The target is a Syntaxin-6_N domain-containing protein from Hymenolepididae.

Target sequence: MDRPDPFYVVRDEIVKSLSQARVEYEAWKHEVVTKSTNIKPMETALRESVRNIDWDLEDLQETVLIVEKNPSKFCISSEELRSRQQFLQEVKNIVKNVKDQLYDPNELITGIQKPIKFDVAIANNAVSGAANRLNQNMHHNLP

Starting nanobody, numbered sequentially along its chain: DVQLVESGGGLVQPGGSLRLSCAASESIFSAFAMAWYRQGPGEQRELVAVITLSDETKYADSVKGRFTISRDNAKNMVYLLMSNLRPEDTAVYYCNRRGRPPWGQGTQVTVSS

In silico complex, binder last:
Amino acid sequence: MDRPDPFYVVRDEIVKSLSQARVEYEAWKHEVVTKSTNIKPMETALRESVRNIDWDLEDLQETVLIVEKNPSKFCISSEELRSRQQFLQEVKNIVKNVKDQLYDPNELITGIQKPIKFDVAIANNAVSGAANRLNQNMHHNLP
Amino acid sequence: DVQLVESGGGLVQPGGSLRLSCAASESIFSAFAMAWYRQGPGEQRELVAVITLSDETKYADSVKGRFTISRDNAKNMVYLLMSNLRPEDTAVYYCNRRGRPPWGQGTQVTVSS
Repeated sequence: MDRPDPFYVVRDEIVKSLSQARVEYEAWKHEVVTKSTNIKPMETALRESVRNIDWDLEDLQETVLIVEKNPSKFCISSEELRSRQQFLQEVKNIVKNVKDQLYDPNELITGIQKPIKFDVAIANNAVSGAANRLNQNMHHNLP
Repeated sequence: DVQLVESGGGLVQPGGSLRLSCAASESIFSAFAMAWYRQGPGEQRELVAVITLSDETKYADSVKGRFTISRDNAKNMVYLLMSNLRPEDTAVYYCNRRGRPPWGQGTQVTVSS
């Protein structure tokens, strides 16, 4: 059973979804902190984006397992595998933190919880930072 | 740009069988879990079956033992084999990447005596 390495396909979808979720989070946070009557639509949009990222994280986790089961087929280094696992964990943490604040937004108003930063640690300066990535020609760039 | 086209629906008697097909325009769908959903008249769309990239499957309780999801990545196809159909299975059936827009047109399944 021959499969291309799907990690970057799923990773790219997650990066797009995180960018959208960041925008929605900032808007929702603003409405929560100012106690606006316009919270519900922003809450709904953010919940949907978070659910979509959660589903893609399941797919991303499976891409890591497939590579681990077939190390000779994909030829990825231990360093690359750790970088993939780090990205996965950082996105999981962001999603968990957003869900926690959606569950109890009063902790954000009272200052018990701080606003979430949507920065993911990256090999992507090496990976997405253009021409210096060692395996850039092996990216599974589907149309 | 990516298209999912459902087909194989129709009118069938209770106890009958149908095989639904979902054609993907691009091979990138092999990177994701795929699912079948259905929507009856006036109802919300509900999850019916899921197949992961490692071919693990999950089913809604209402269809377990009667429906089988499968995929053929070489042909960019996802299938739903429906057996022992009941009137409550009447719905428009959609294939999708875990409920993410956009949705296709769907394929109508009608189970009627």

Every structure and binding outcome described here comes from computation rather than from experiment.

## Design 1: position 53

Problem: What happens when we mutate the binder's Leu53 to Val, in CDR2?

Solution: The predicted effect is neutral, and the starting nanobody remains the reference, our best design so far. Both residues hydrogen-bond through the backbone to target Arg3 and rest against target Glu62 and Ile66. Valine also touches target Asp59, without evident benefit.

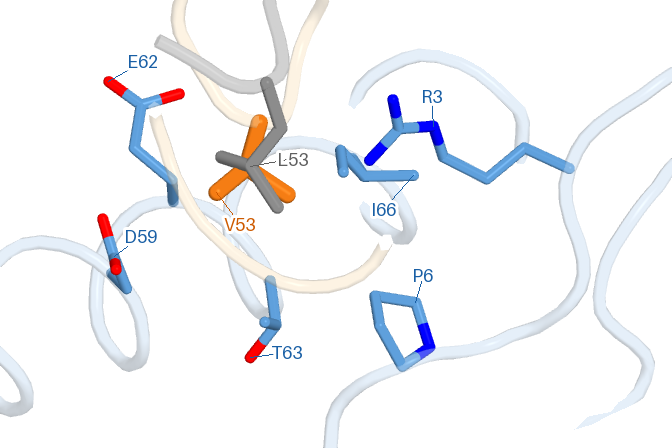
Leu53 to Val, with the old side chain in gray, the new one in orange, and target residues including Arg3, Asp59, Glu62 and Ile66 in blue. Throughout, dashed lines are the polar contacts of just the one model drawn; the text follows the consensus of the predictions, so the two can differ.

## Design 2: positions 26, 54 and 100

Problem: Take Glu26 to Leu in CDR1, Ser54 to Thr in CDR2 and Arg100 to Lys in CDR3. What do you expect?

Solution: The modelled interaction gets stronger, and this becomes the reference. Leu26 grazes target Arg3, where glutamate had no lasting contact. Thr54 keeps serine's hydrogen bonds to target Glu62 and, with its extra methyl group, also packs against it. Lys100 leaves target Asn52 but forms salt bridges to both Glu13 and Asp56, while binder Phe32 gains contact with target Asp59. The mutations arrive together, so none can claim the credit alone.

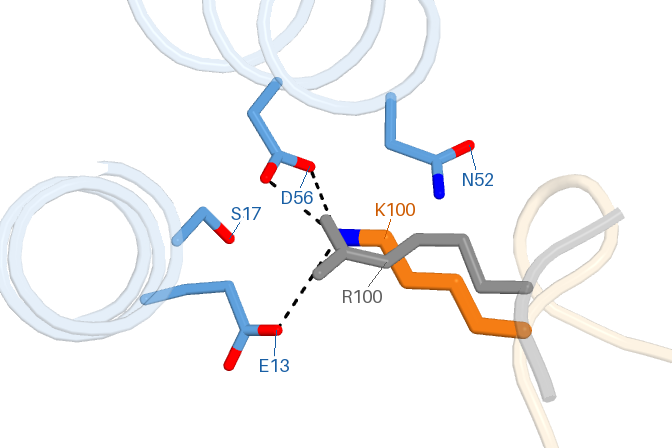
Arg100 to Lys, with target Glu13, Ser17, Asn52 and Asp56.

## Design 3: position 30

Problem: Binder Ser30, in CDR1, lies near target Arg3. How does Ser30 to Asp fare?

Solution: It is predicted to weaken binding, so the reference stands. Serine only brushes target Arg3 and Pro6, whereas aspartate forms a salt bridge with Arg3, and binder Ile28 gains contact with target Val9. However, binder Glu56 now sits near target Glu62. That repulsion may offset the gains, though the contacts do not settle the matter.

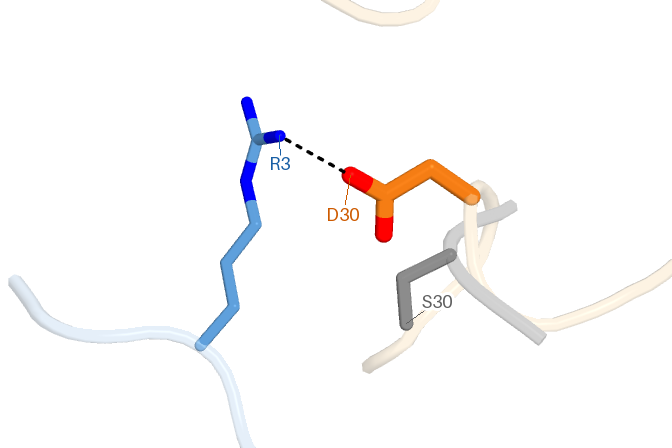
Ser30 to Asp, beside target Arg3.

## Design 4: positions 27, 54 and 97

Problem: What follows from Ser27 to Asn in CDR1, Thr54 to Ile in CDR2 and Arg97 to Tyr in CDR3?

Solution: The predicted effect is strongly negative, and the binder cannot be placed reliably on the target. In the reference, Ser27 skims target Val9, Thr54 hydrogen-bonds to target Glu62, and Arg97 pairs with target Glu13. Isoleucine lacks the hydroxyl and tyrosine lacks the positive charge, so either loss could matter.

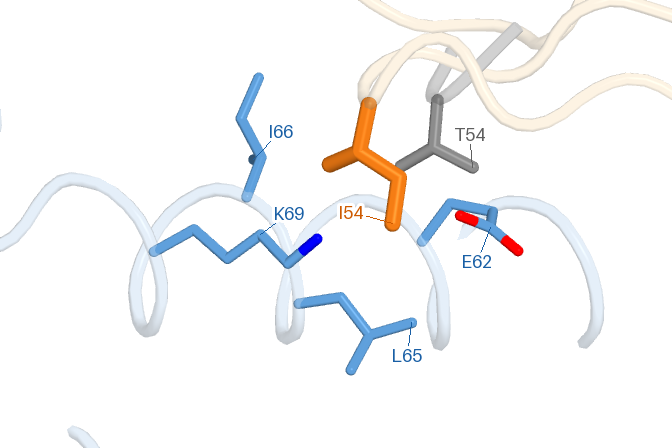
Thr54 to Ile, with target Glu62, Leu65, Ile66 and Lys69.

## Design 5: positions 30, 100 and 101

Problem: Suppose Ser30 to Asp comes with Lys100 to Arg and Pro101 to Gly in CDR3. Which way does the prediction go?

Solution: The predicted effect is positive, and all three mutations enter the reference. Asp30 both packs against target Arg3 and forms a salt bridge with it. Arg100 bridges to target Glu13 and Asp56 just as lysine does, and position 101 makes no lasting contact with either residue in place. Glycine may give the loop more freedom than proline. Since Asp30 alone is unfavorable, its value seems to depend on the mutations accompanying it, or they may simply outweigh it.

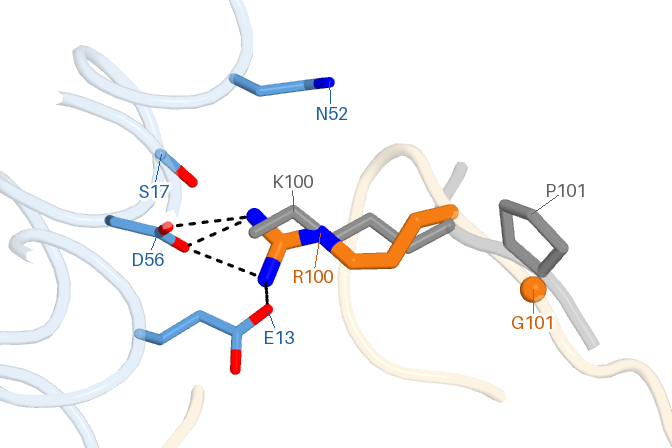
Lys100 to Arg and Pro101 to Gly, with target Glu13, Ser17, Asn52 and Asp56.

## Design 6: position 34

Problem: What does Met34 to Leu, at the end of CDR1, do?

Solution: This mutation is predicted to strengthen binding and is carried into the reference. Neither residue holds a contact with the target, and binder Thr52 stops packing against target Glu62, so the contacts do not explain the gain. Leucine may support the binding loops differently from within the nanobody.

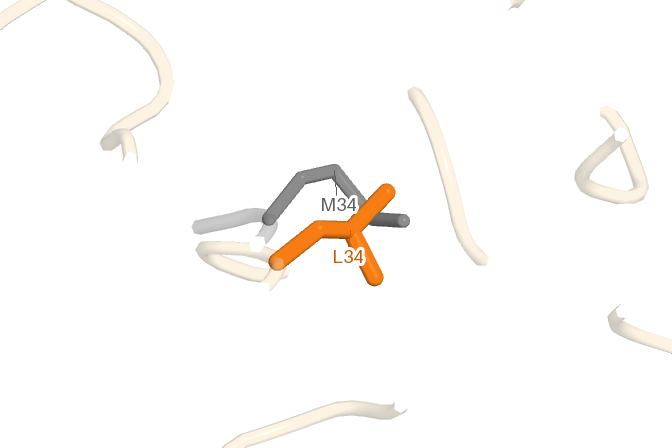
Met34 to Leu, with no target residue near enough to be drawn.

## Design 7: positions 30, 97 and 98

Problem: Consider Asp30 to Tyr, with Arg97 to Glu and Arg98 to Leu in CDR3. What is the result?

Solution: The modelled interaction gets far weaker, and no dependable arrangement of the complex emerges. In the reference, each mutated residue makes a salt bridge: Asp30 to target Arg3, Arg97 to target Glu13, and Arg98 to target Glu58 and Asp59. Removing these complementary charges probably hurts, and Glu97 would also bring an acid toward an acidic surface.

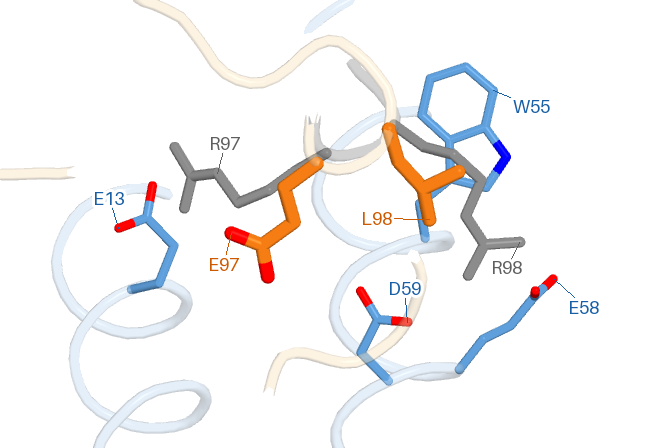
Arg98 to Leu and Arg97 to Glu, laid onto the earlier design's pose, with target Glu13, Trp55, Glu58 and Asp59.

## Design 8: positions 27, 31 and 33

Problem: How does CDR1 respond to Ser27 to Trp, Ala31 to Phe and Ala33 to Tyr?

Solution: Together they are predicted to weaken binding greatly, leaving the binder's position uncertain. In the reference, Ser27 lightly touches target Val9, Ala31 nestles against target Pro6 and Val9, and the Ala33 backbone hydrogen-bonds to target Asp59. A loop lying this close may lack room for aromatic rings, although we cannot tell which one matters most.

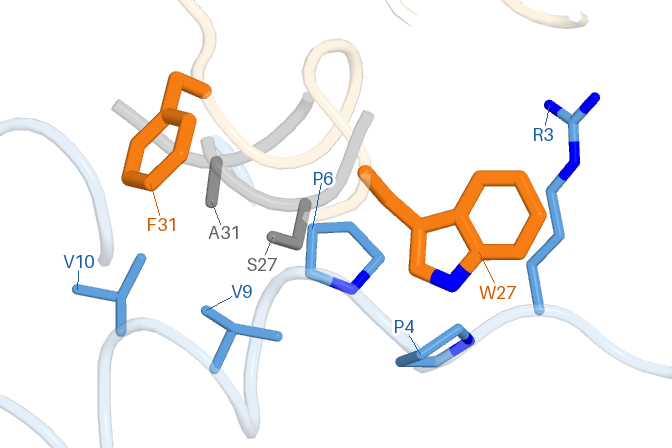
Ala31 to Phe and Ser27 to Trp, with target Arg3, Pro4, Pro6, Val9 and Val10.

## Design 9: positions 26, 32 and 98

Problem: What about Leu26 to Ile and Phe32 to Arg in CDR1, together with Arg98 to Leu?

Solution: The predicted effect is sharply negative, with no trustworthy structure to inspect. In the reference, Leu26 leans on target Arg3, and Phe32 covers target Val9, Val10, Glu13 and Asp59. Arginine might suit those acids, but it is probably a poor substitute for a ring against the valines. Leu98, meanwhile, cannot keep the salt bridges to target Glu58 and Asp59.

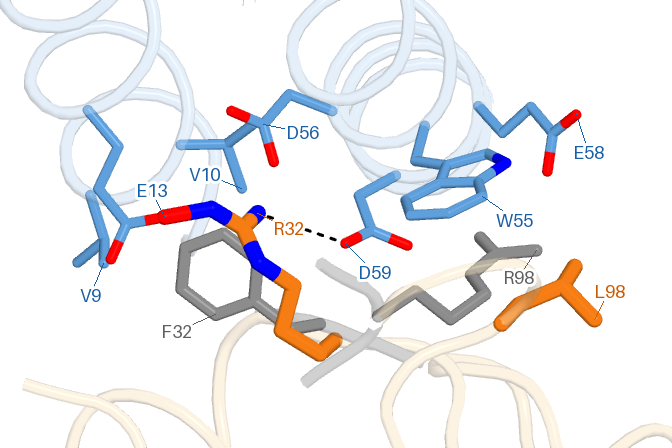
Phe32 to Arg and Arg98 to Leu, with target residues including Val9, Val10, Glu13, Trp55, Glu58 and Asp59.

## Design 10: positions 53, 99 and 100

Problem: Now combine Leu53 to Glu with Gly99 to Asp and Arg100 to Glu in CDR3. What do you predict?

Solution: The modelled interaction becomes much weaker, and the binder finds no convincing placement. In the reference, Leu53 lies against target Glu62 and Ile66, Gly99 skims target Asn52 and Trp55, and Arg100 by now only grazes Asn52. The likely trouble is added negative charge facing target helices already rich in aspartate and glutamate, perhaps along with the loss of leucine's packing.

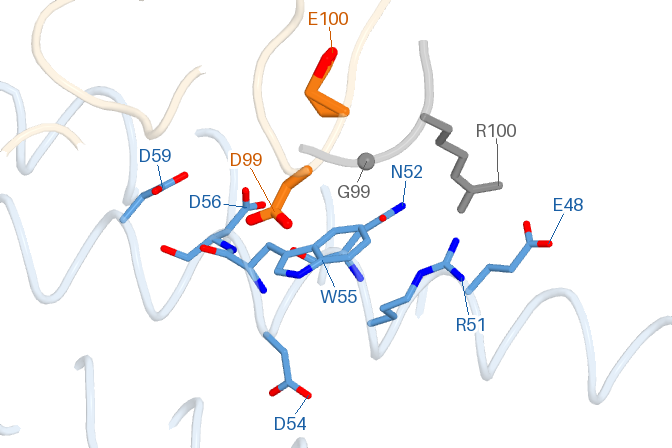
Arg100 to Glu and Gly99 to Asp, laid onto the earlier design's pose, with target residues including Glu48, Asn52, Trp55, Asp56 and Asp59.

## Design 11: position 98

Problem: What does Arg98 to Pro do on its own?

Solution: It is predicted to weaken binding severely. Proline still meets target Trp55, but the salt bridges to target Glu58 and Asp59 vanish, and binder Ala31 loses contact with target Pro6. A new bridge from binder Arg97 to target Asp56 does not compensate. The lost charge is a likely cause, though proline may also distort the loop.

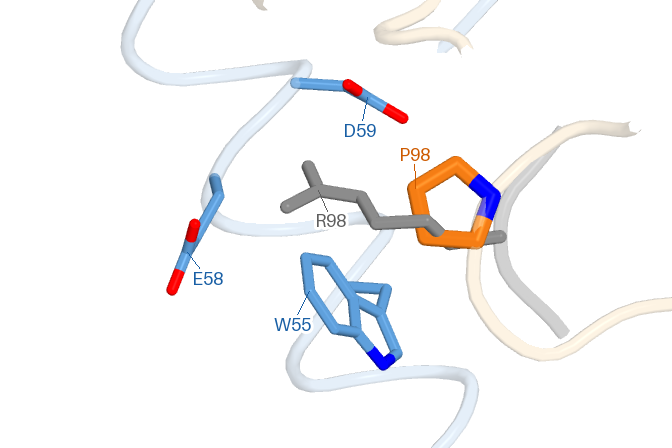
Arg98 to Pro, with target Trp55, Glu58 and Asp59.

## Design 12: position 98

Problem: And Arg98 to Lys, which keeps the positive charge?

Solution: Here too the modelled interaction gets far weaker. Lysine retains the packing against target Trp55 and the salt bridge to Glu58, but loses the one to Asp59. Charge alone therefore seems insufficient. Arginine's broad guanidinium group can span neighboring carboxylates in a way that lysine's compact amino group apparently cannot here.

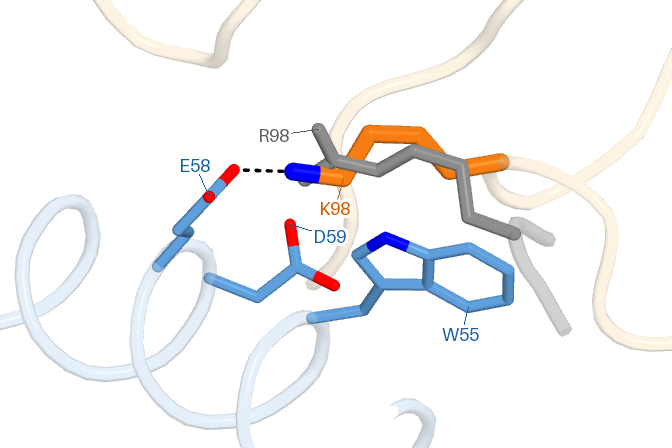
Arg98 to Lys, with target Trp55, Glu58 and Asp59.

## Design 13: positions 26, 31 and 33

Problem: Back in CDR1, how do Leu26 to Phe, Ala31 to Val and Ala33 to Ile fare?

Solution: Their predicted effect is strongly negative, and the complex cannot be modelled with confidence. The reference has Leu26 on target Arg3, Ala31 on target Pro6 and Val9, and the Ala33 backbone bonded to target Asp59. As in design 8, both alanines grow at once, which suggests crowding, but Phe26 could also contribute.

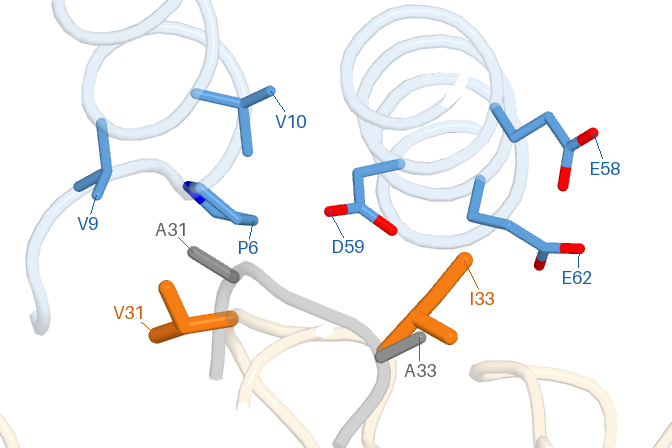
Ala31 to Val and Ala33 to Ile, with target residues including Pro6, Val9, Asp59 and Glu62.

## Design 14: positions 26, 30 and 54

Problem: Leu26 to Glu, Asp30 to Ser and Thr54 to Ser each restore a starting residue. What happens?

Solution: The combination is predicted to weaken binding considerably. Positions 26 and 30 both let go of target Arg3. Ser54 keeps a hydrogen bond to target Glu62 but loses threonine's backbone bond and packing there. Binder Ile28 gains contact with target Val9, evidently too little in exchange. The replaced residues appear to matter as a group.

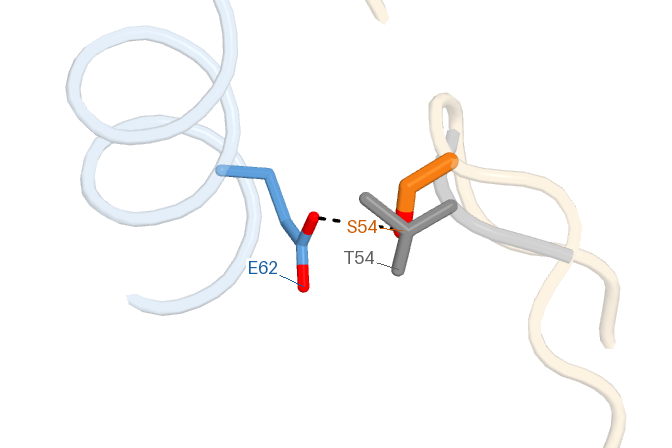
Thr54 to Ser, beside target Glu62.

## Design 15: positions 26, 30 and 53

Problem: Where do Leu26 to Ile, Asp30 to Val and Leu53 to Asp take us?

Solution: The modelled interaction gets much weaker. Ile26 leaves target Arg3 and merely brushes Pro4, while Val30 touches Arg3 without a salt bridge. Asp53 only skims target Arg3 and Ile66, and neighboring binder Thr54 loses its backbone bond and packing with target Glu62. Binder Arg100 does gain contact with target Trp55. As in design 10, an acid at position 53 may be repelled by target Glu62, though neither design isolates it.

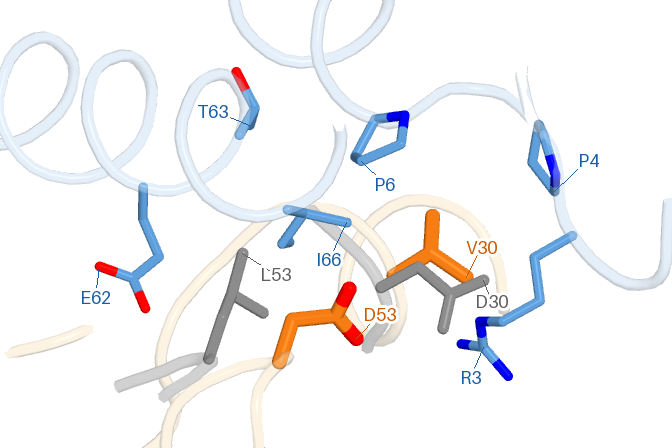
Leu53 to Asp and Asp30 to Val, with target residues including Arg3, Pro4, Glu62 and Ile66.

## Design 16: position 31

Problem: What is the effect of Ala31 to Tyr alone?

Solution: The predicted effect is negative. Tyrosine contacts target Pro6 and Val9 as alanine does, and binder Thr52 regains its packing against target Glu62, so the contacts offer no clear explanation. A ring can evidently be accommodated here, but perhaps at some cost in fit.

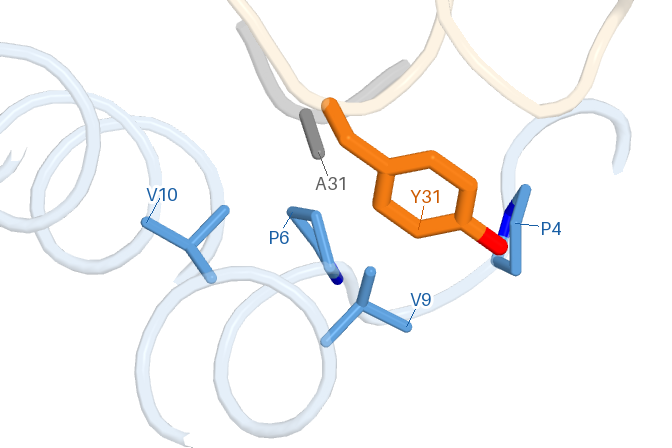
Ala31 to Tyr, with target Pro4, Pro6, Val9 and Val10.

## Design 17: position 100

Problem: How does Arg100 to Thr compare with the reference?

Solution: The modelled interaction is essentially unchanged, and the reference keeps its arginine. That side chain only grazes target Asn52, whereas threonine rests against target Glu48, and binder Arg97 adds packing against target Glu13. With no salt bridge at position 100 in this reference, there is probably little to lose.

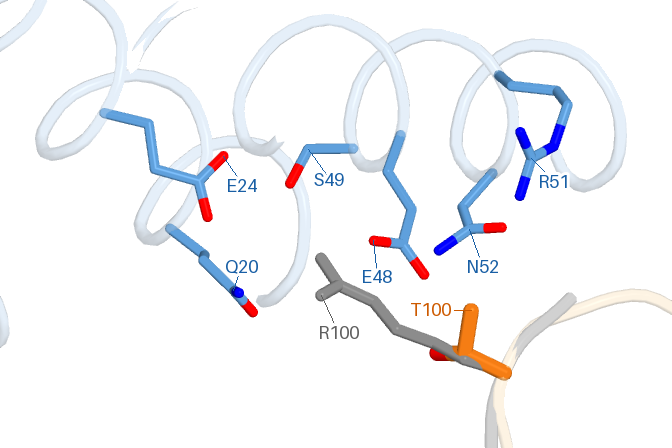
Arg100 to Thr, with target residues including Glu48, Arg51 and Asn52.

## Design 18: positions 31, 98 and 100

Problem: What do you expect from Ala31 to Met, Arg98 to Lys and Arg100 to Tyr?

Solution: They are predicted to weaken binding greatly, and the binder has no reliable placement. The mutations alter Ala31's seat on target Pro6 and Val9, Arg98's pairing with target Glu58 and Asp59, and Arg100's light touch on target Asn52. Lys98 is very unfavorable alone and could account for the result, with the other two possibly adding to it.

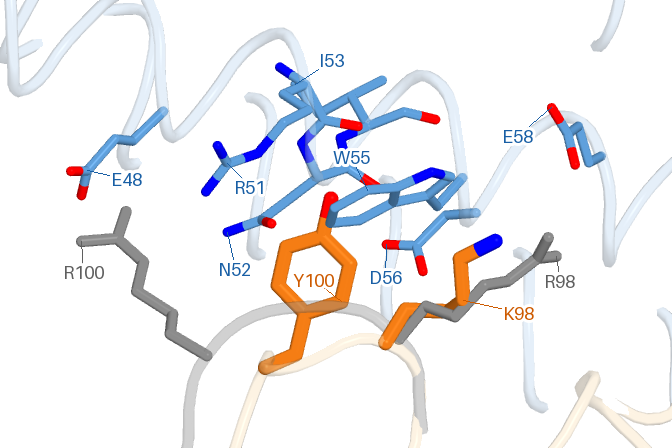
Arg100 to Tyr and Arg98 to Lys, laid onto the earlier design's pose, with target residues including Asn52, Trp55, Asp56 and Glu58.

## What the predictions favor

The best overall is design 6, which carries Glu26 to Leu, Ser30 to Asp, Met34 to Leu, Ser54 to Thr and Pro101 to Gly. Its modelled interaction is far stronger than the starting nanobody's, and its interface is predicted with confidence.

Final sequence: DVQLVESGGGLVQPGGSLRLSCAASLSIFDAFALAWYRQGPGEQRELVAVITLTDETKYADSVKGRFTISRDNAKNMVYLLMSNLRPEDTAVYYCNRRGRGPWGQGTQVTVSS

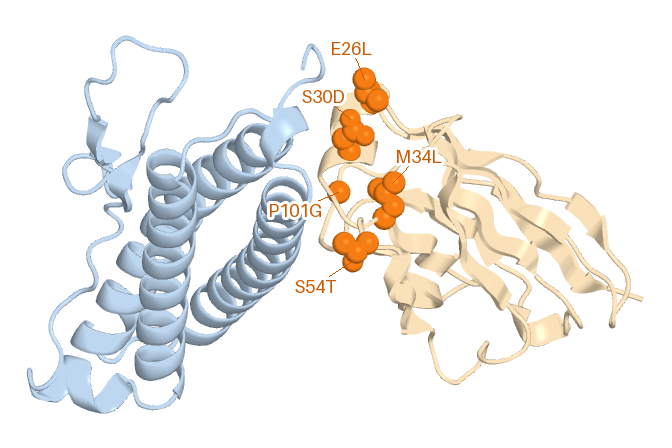
The final complex, with the target in pale blue, the binder in pale orange, and side chains that differ from the start as orange spheres.

In CDR3, the predictions favor positive charge facing the target's acidic helices. The clearest case is Arg98, which lies against target Trp55 and bridges Glu58 and Asp59; even lysine is a poor replacement. Arg97 pairs with target Glu13, though it is only mutated alongside other residues. Position 100 is more forgiving and accepts threonine.

In CDR1, they favor a small Ala31 against target Pro6 and Val9, and leucine over methionine at position 34, away from direct contact. Combined mutations also point to an aromatic Phe32 over target Val9 and Val10, a small Ala33 beside target Asp59, and Leu26 with Asp30 around target Arg3, although Asp30 is unfavorable when introduced alone. In CDR2, they favor leucine or valine at position 53 against target Ile66, and threonine at 54 to hydrogen-bond with target Glu62.

The designs predicted to fare worst include those that replace Arg98, enlarge both CDR1 alanines, or bring new acids toward the acidic helices, so these are the changes to avoid.